# Fitting a minibinder to a Bet v I/Major latex protein domain

An arginine was the most distinctive residue of the site, offering a positive charge and a long aliphatic stem beside a glycine-rich loop. It belonged to the target, a Bet v I/Major latex protein domain-containing protein from Selaginella moellendorffii, and it faced a 65-residue minibinder. All structures and binding effects here are computed estimates that would need experimental confirmation.

Target sequence: MVAGSVATELQIKVPLERVWKAIKDSNNMFPKALPDAFTSVQTVEGDGKVGSVRLVHFGPGTYAKEKLESLDESNHSVVLSTIEGGPIGSLFSSQTATISLKPVEDSGTKVTWSIAYDSLVEDPPLDRMKGNAEKIMRGVEAYLLSNKDYTE

Starting binder: SIEELFNILKDIIVKNDLSDDEKRSLLRFFRRAVREAKERGEDSEELDKIESKFINLVYFYLHGP

Predicted complex (target, then binder):
Amino acid sequence: MVAGSVATELQIKVPLERVWKAIKDSNNMFPKALPDAFTSVQTVEGDGKVGSVRLVHFGPGTYAKEKLESLDESNHSVVLSTIEGGPIGSLFSSQTATISLKPVEDSGTKVTWSIAYDSLVEDPPLDRMKGNAEKIMRGVEAYLLSNKDYTE
Amino acid sequence: SIEELFNILKDIIVKNDLSDDEKRSLLRFFRRAVREAKERGEDSEELDKIESKFINLVYFYLHGP
């Protein structure tokens, strides 16, 4: 097993507090923003606070269980670990994602999506993981720009 | 065996830069092989676990992290 990490960084044209509200409501937001990628996202253990486990369905027969490891309101950062499904048992023995937000000029948000892992394979698909994270955040940006959700 | 096929196809996916359509084709091939193994009387519960792991692998490449 080989420990590693990969990160991608992008700017989206949505104010930070709105992006943060959407991220905190990602169980509802992701299936709306990216219905081709997320069929459903539901908390299955706990109450939705830190320590809770959610079940993410990507399509027929495919899923991941994710544990909410931390949620930092003052730094606008969330940490989720994949505990079952997804790449676990094939590519990685462990995977932990951090999404962090910073404000940028012109009322935008800098999003950093980093993934720490222990790899079961020599060449995990790091470029594809970065590209897919970027696609997810571009989809969220498009959804927020064309909808009124999370403006309150 | 299905477990051997899983490892072969995983290696192909990991070691090559396959297109998304090629990965979907491998998934269809694997699912057919699992279906045929079930028809031959192999343990359906064990085969479902292996199939689920392969489906999750392919979808991770298509949609992950």

The binder initially relied mostly on its third helix. Its N56 and L57 lay along the target loop from G85 to L91, Y59 met target strand residues F58 and T62, and F60 and Y61 spanned the gap between that loop and the target helix bearing the arginine, R128. In each round, a script mutated the parent sequence, meaning the best design so far.

## Round 1: L to V at position 57, Y to V at position 61

For the double valine variant, predicted affinity declined sharply. Binder L57 had rested on target S90 and L91, while Y61 lay against target L91, P125 and R128. The shorter valines may have been unable to reach these surfaces, but no reliable complex emerged to show it.

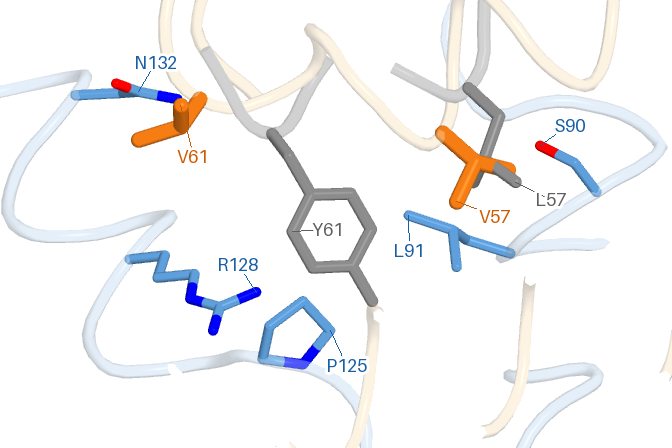
Y to V at position 61 and L to V at position 57 near target S90, L91 and R128, with old side chains gray, new ones orange and target residues blue. Dashes in these pictures mark polar contacts in a single prediction; only those that persist from model to model count as bonds in the text.

## Round 2: Y to L at position 59, F to W at 60, Y to E at 61

With these mutations introduced, modelled affinity fell steeply. Three consecutive aromatic residues changed, including binder F60, which had nestled against target P87, L91, F92 and M129. The variant could not be placed with confidence. A carboxylate facing nonpolar surface was one plausible liability, and the bulkier tryptophan another.

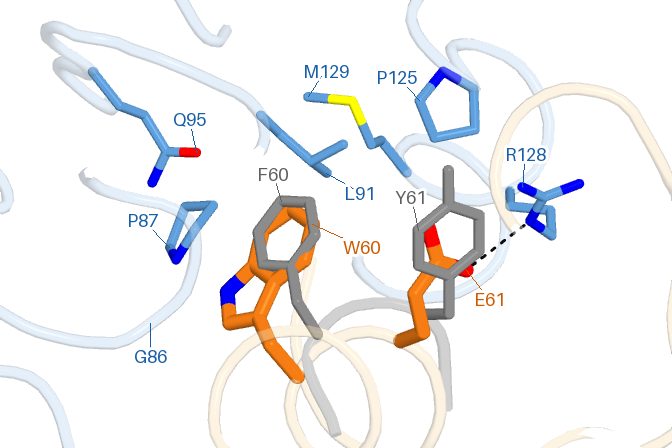
F to W at position 60 and Y to E at position 61, near target P87, L91 and R128.

## Round 3: Y to T at positions 59 and 61

The prediction for the paired threonines was a large decline from the parent sequence. Both rings were removed, one from target F58 and T62 and the other from target L91, P125 and R128, and the binding mode became uncertain. Threonine's small surface and modest helix propensity could both have contributed.

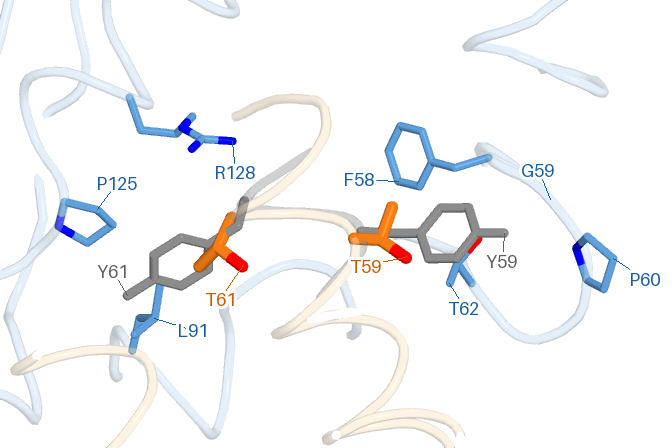
Y to T at positions 59 and 61, near target F58, T62, L91 and P125.

## Round 4: D to S at position 20, L to F at position 57

These mutations were predicted to make a much looser binder, with no dependable placement. Serine could not reproduce the salt bridge from binder D20, in helix 2, to target R128, and phenylalanine may have crowded target S90 and L91. The starting design remained the parent sequence.

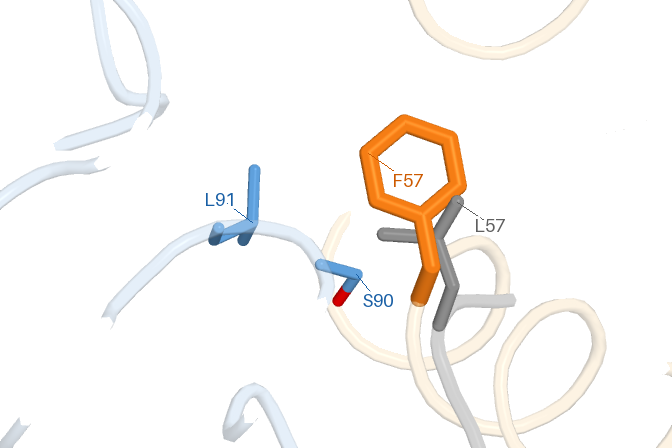
L to F at position 57, beside target S90 and L91.

## Round 5: K to I at position 53

For the I53 variant, predicted affinity improved greatly. The lysine, in helix 3, had only grazed target G89, whereas isoleucine settled against both G89 and S90. A compact nonpolar group probably suited this loop, whose small residues leave its backbone accessible.

Elsewhere, binder F6 reached target S90, F60 traded target F92 for P125 and R128, and binder I55 and N56 lost their contacts with target T62. This variant became the parent sequence.

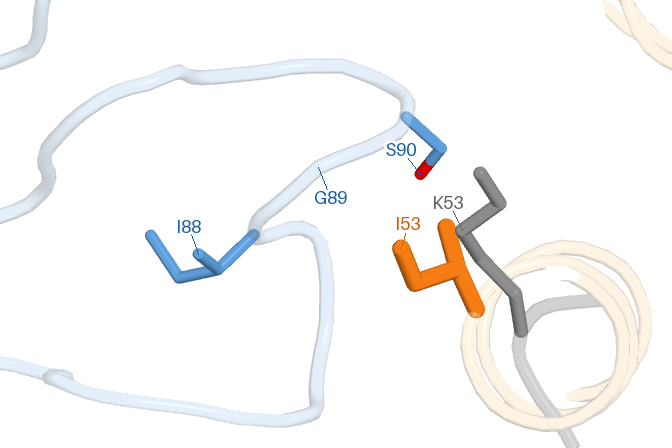
K to I at position 53, beside target I88, G89 and S90.

## Round 6: I to L at position 55, Y to A at 59, L to F at 62

With these helix 3 mutations introduced, computed affinity held steady, and the parent sequence was kept. Binder L55 touched target T62 as well as G61, A59 still reached target T62, and F62 found no lasting partner. The ring at position 59 seemed dispensable, although the other mutations could have masked its loss.

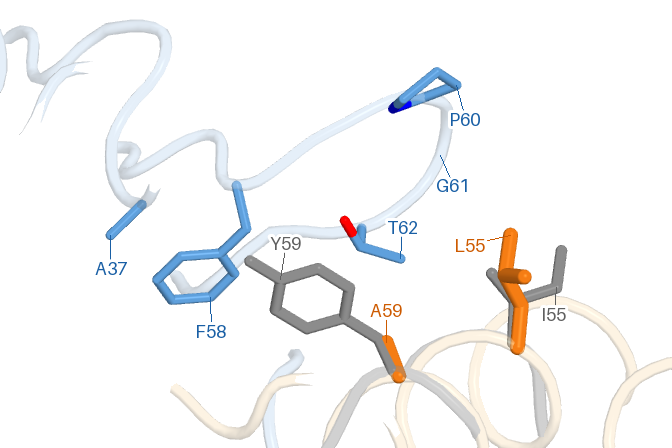
I to L at position 55 and Y to A at position 59, near target F58, G61 and T62.

## Round 7: F to R at position 60, Y to F at position 61

This pair registered a large predicted decline from the parent sequence. Binder F61 kept the tyrosine's contacts with target L91 and P125, but R60 met only target G86, abandoning L91, P125 and R128, and the binder shifted. A positive charge was probably ill suited to nonpolar surroundings near the target's arginine.

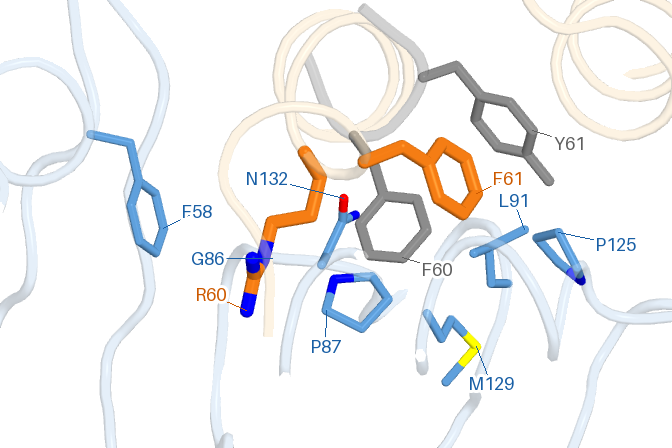
F to R at position 60 and Y to F at position 61, near target G86, L91 and P125.

## Round 8: K to D at position 10, L to E at position 62

The two acidic residues were expected to loosen binding greatly. Binder K10, in helix 1, had lain against target S90 and donated a hydrogen bond to its backbone, a role aspartate cannot fill. Binder L62 had merely brushed target R128. That made the lost lysine the likelier cause, though no trustworthy complex was obtained.

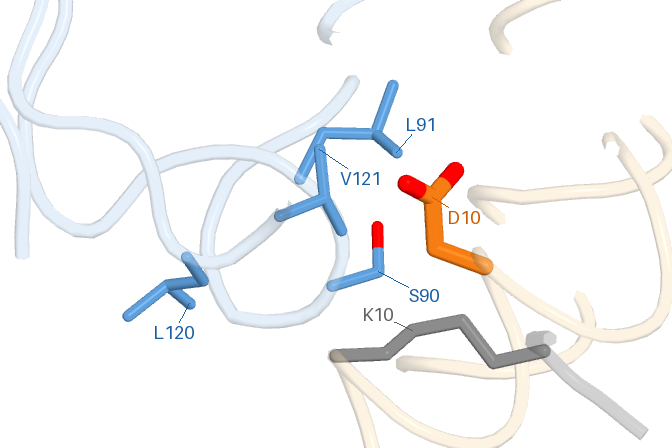
K to D at position 10 near target S90 and V121, with the variant laid onto the earlier pose.

## Round 9: I to Y at position 53, N to S at 56, Y to Q at 59

For this triple variant, modelled affinity declined markedly. Binder Y53 met target G85 instead of G89 and S90, and Q59 left target T62 for P60 and a backbone hydrogen bond to R128. The shorter S56 lacked asparagine's hydrogen bond to the backbone of target Y63. The new contacts apparently could not replace the old.

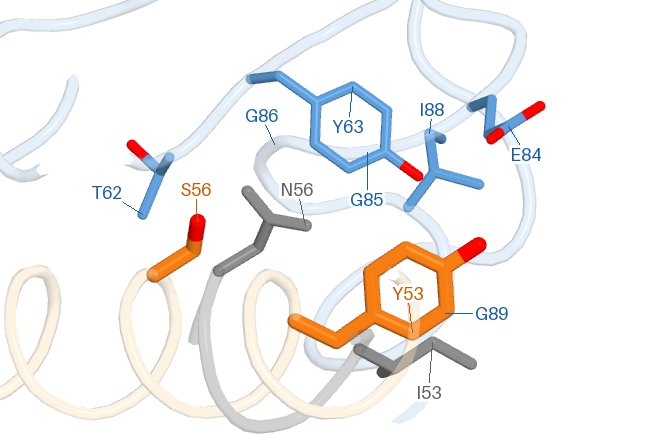
I to Y at position 53 and N to S at position 56, near target Y63, G85 and G89.

## Round 10: F to K at position 6, F to Y at 60, L to I at 62

With these mutations in place, predicted affinity fell heavily, and the binder had no well-defined position. Lysine replaced a helix 1 ring that had leaned on target S90, while tyrosine added a hydroxyl to the ring facing target L91 and P125. Burying either polar group might have been costly.

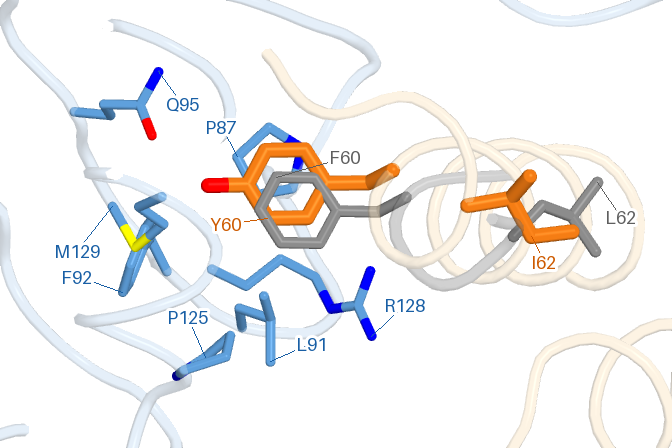
F to Y at position 60 and L to I at position 62, near target L91, P125 and R128.

## Round 11: I to M at position 53

Methionine brought a large computed decline from the parent sequence. It kept contact with target G89 but lost S90. Because this mutation came alone, it suggested that nonpolar character was insufficient here and that isoleucine's branched shape fitted the loop better than a flexible chain.

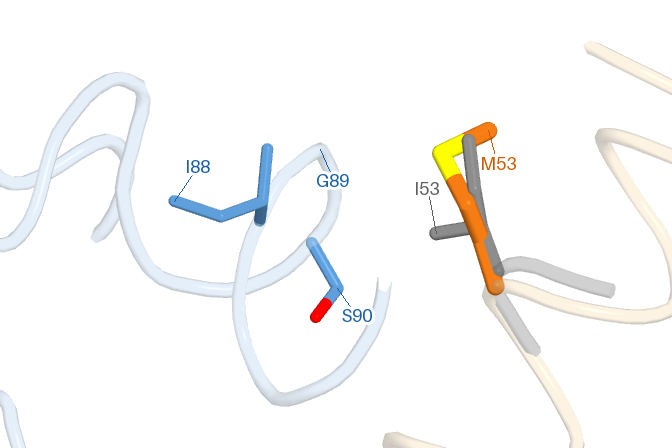
I to M at position 53, beside target I88, G89 and S90.

## Round 12: I to D at position 55, F to P at 60, L to P at 62

These mutations made a far looser binder in the prediction, with no credible docking arrangement. Proline lacks the amide hydrogen needed for helical hydrogen bonding, so the pair probably distorted helix 3. The variant also gave up the F60 ring and put a charge where binder I55 had met target G61.

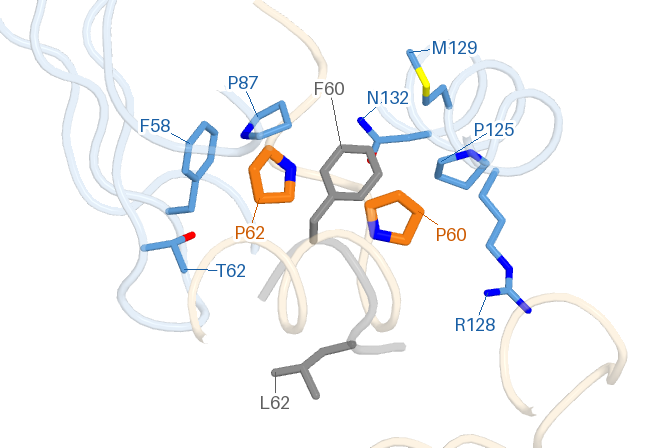
F to P at position 60 and L to P at position 62, near target P87, P125 and R128.

## Round 13: P to N at position 65

For the N65 variant, predicted affinity held steady. The binder's terminal proline had no persistent contact in the parent sequence, while asparagine formed a hydrogen bond to target N132. Such a bond may do little more than replace one with water. The parent sequence stayed unchanged.

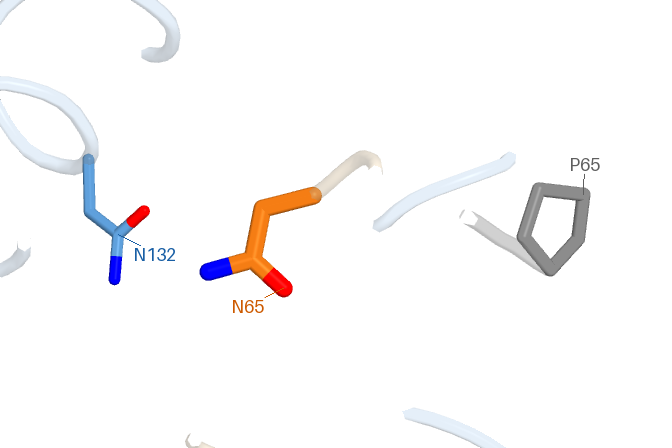
P to N at position 65 beside target N132, with the old binder laid onto the new pose.

## Round 14: H to K at position 63

With lysine introduced, modelled affinity stayed about level, and the mutation was not retained. Both side chains, at the end of helix 3, only skimmed target R128, consistent with a peripheral position.

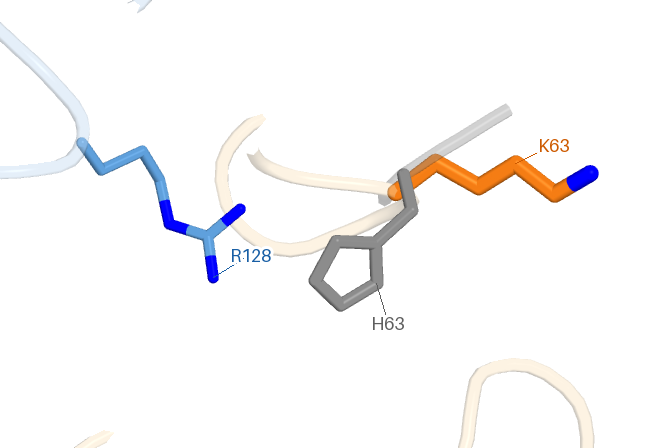
H to K at position 63, beside target R128.

## Round 15: F to L at position 6, I to A at 55, L to A at 62

The prediction for these smaller side chains was a decline from the parent sequence. Binder L6 lost hold of target S90, and A55 and A62 made only glancing contacts. Binder I53 also slipped off target G89, while Y61 replaced F60 against target R128. Thinner coverage of the target loop may explain the loss.

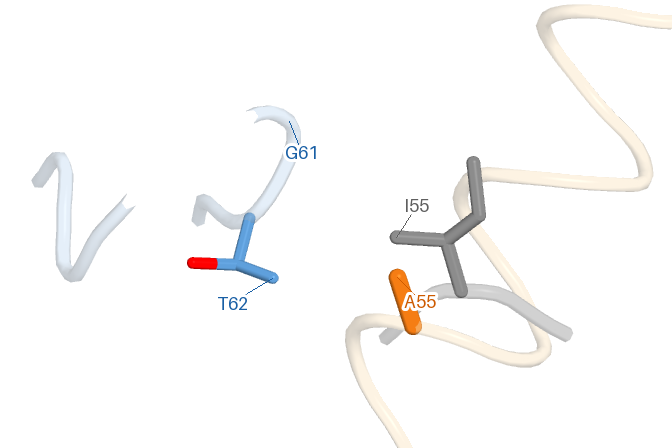
I to A at position 55, beside target G61 and T62.

## Round 16: N to F at position 56, L to F at 57, H to P at 63

This combination was predicted to bind much more loosely, and its orientation was unresolved. Phenylalanine could not make the hydrogen bond from binder N56 to the backbone of target Y63. The new rings may also have crowded the target loop, and proline may have frayed the helix end.

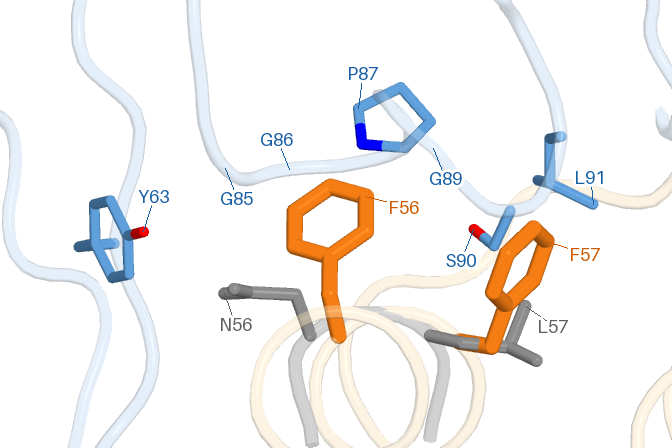
N to F at position 56 and L to F at position 57 near target Y63, G86 and L91, with the variant laid onto the earlier pose.

## Round 17: Y to H at position 59, F to I at position 60

For this double variant, computed affinity improved. Binder H59 touched target F58 as well as T62. Binder I60 sat against target P87 and L91, withdrawing from P125 and R128, and Y61 regained its packing and backbone hydrogen bond with target R128. The smaller residue at 60 may have made room for its neighbor, though neither mutation was tested alone. Both entered the parent sequence.

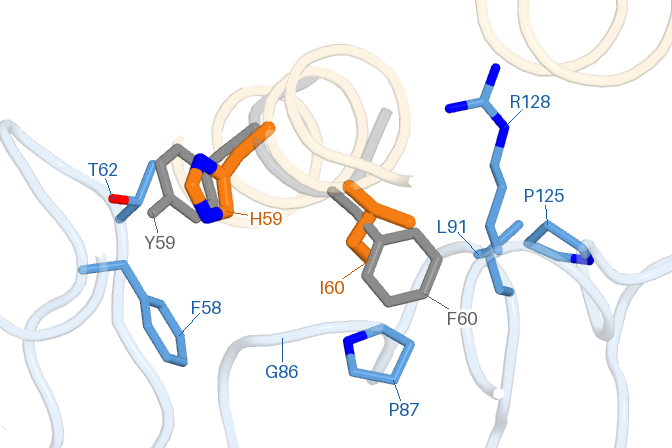
F to I at position 60 and Y to H at position 59, near target F58, T62, P87 and L91.

## Round 18: R to K at position 35, I to A at 55, P to N at 65

With these mutations introduced, predicted affinity rose, and all three were carried forward. Binder N65 rested against target F58 and N132, where proline had only brushed R128, and I60 gained target G86. Binder A55 scarcely reached target G61, and position 35, in helix 2, had no stable contact before or after. The terminal packing was a plausible contributor, but N65 alone had been neutral in round 13, so any benefit apparently depended on other changes.

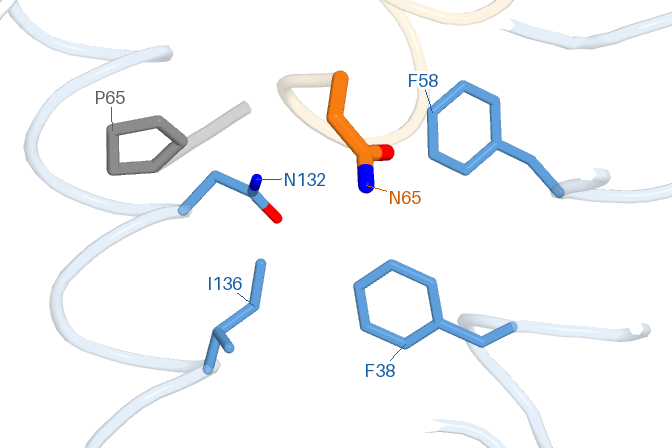
P to N at position 65 near target F58 and N132, with the old binder laid onto the new pose.

## Round 19: K to R at position 10, I to F at 60, N to I at 65

The modelled affinity showed a decline from the parent sequence. Binder R10 kept the hydrogen bond to target S90 and added V121, while I65 exchanged target N132 for F38 and I136. Binder F60 gave up target G86 and P87 for R128. Lost loop packing may have outweighed the gains, but the contacts did not settle the cause.

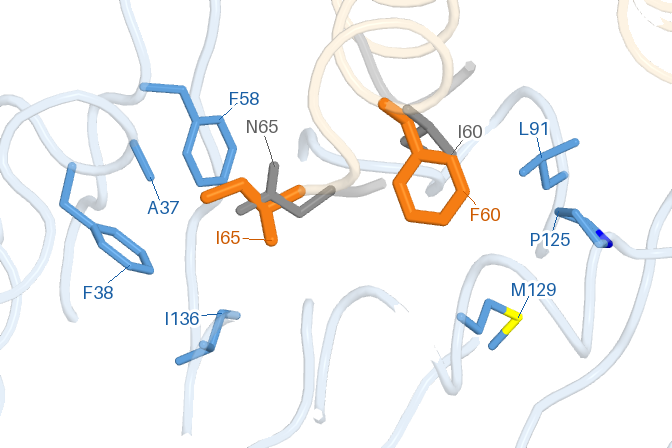
I to F at position 60 and N to I at position 65, near target F38, F58, L91 and I136.

## The resulting design

The best design came from round 18 and was predicted to bind far better than the start, with a confidently modelled interface. Its retained mutations gave it K35, I53, A55, H59, I60 and N65.

Final binder: SIEELFNILKDIIVKNDLSDDEKRSLLRFFRRAVKEAKERGEDSEELDKIESIFANLVHIYLHGN

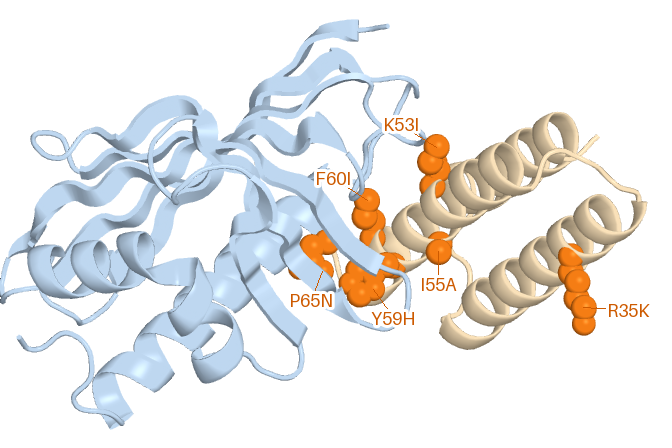
The whole final complex, with the target pale blue, the binder pale orange and side chains that differ from the start as orange spheres.

## What this target wants from a binder

The predictions favored a helix fitted closely to the target loop from G85 to L91. The clearest preference was for isoleucine at binder position 53, over target G89 and S90, where lysine and methionine each fared far worse. The other preferences rested on combined mutations: asparagine at 56 to bond with the backbone of target Y63, leucine at 57 and isoleucine at 60 to cover the loop, and an aromatic ring at 61 against target L91, P125 and R128.

Around this core, the favored design held target S90 with F6 and K10, approached target F58 with H59 and N65, and paired target R128 with an acidic residue, D17. Binder positions 55, 59, 62 and 63 tolerated some variation. The predictions argued against combinations that placed charges at 60 or 61, bulky rings at 53, 56 or 57, an acid at 10, or prolines in helix 3.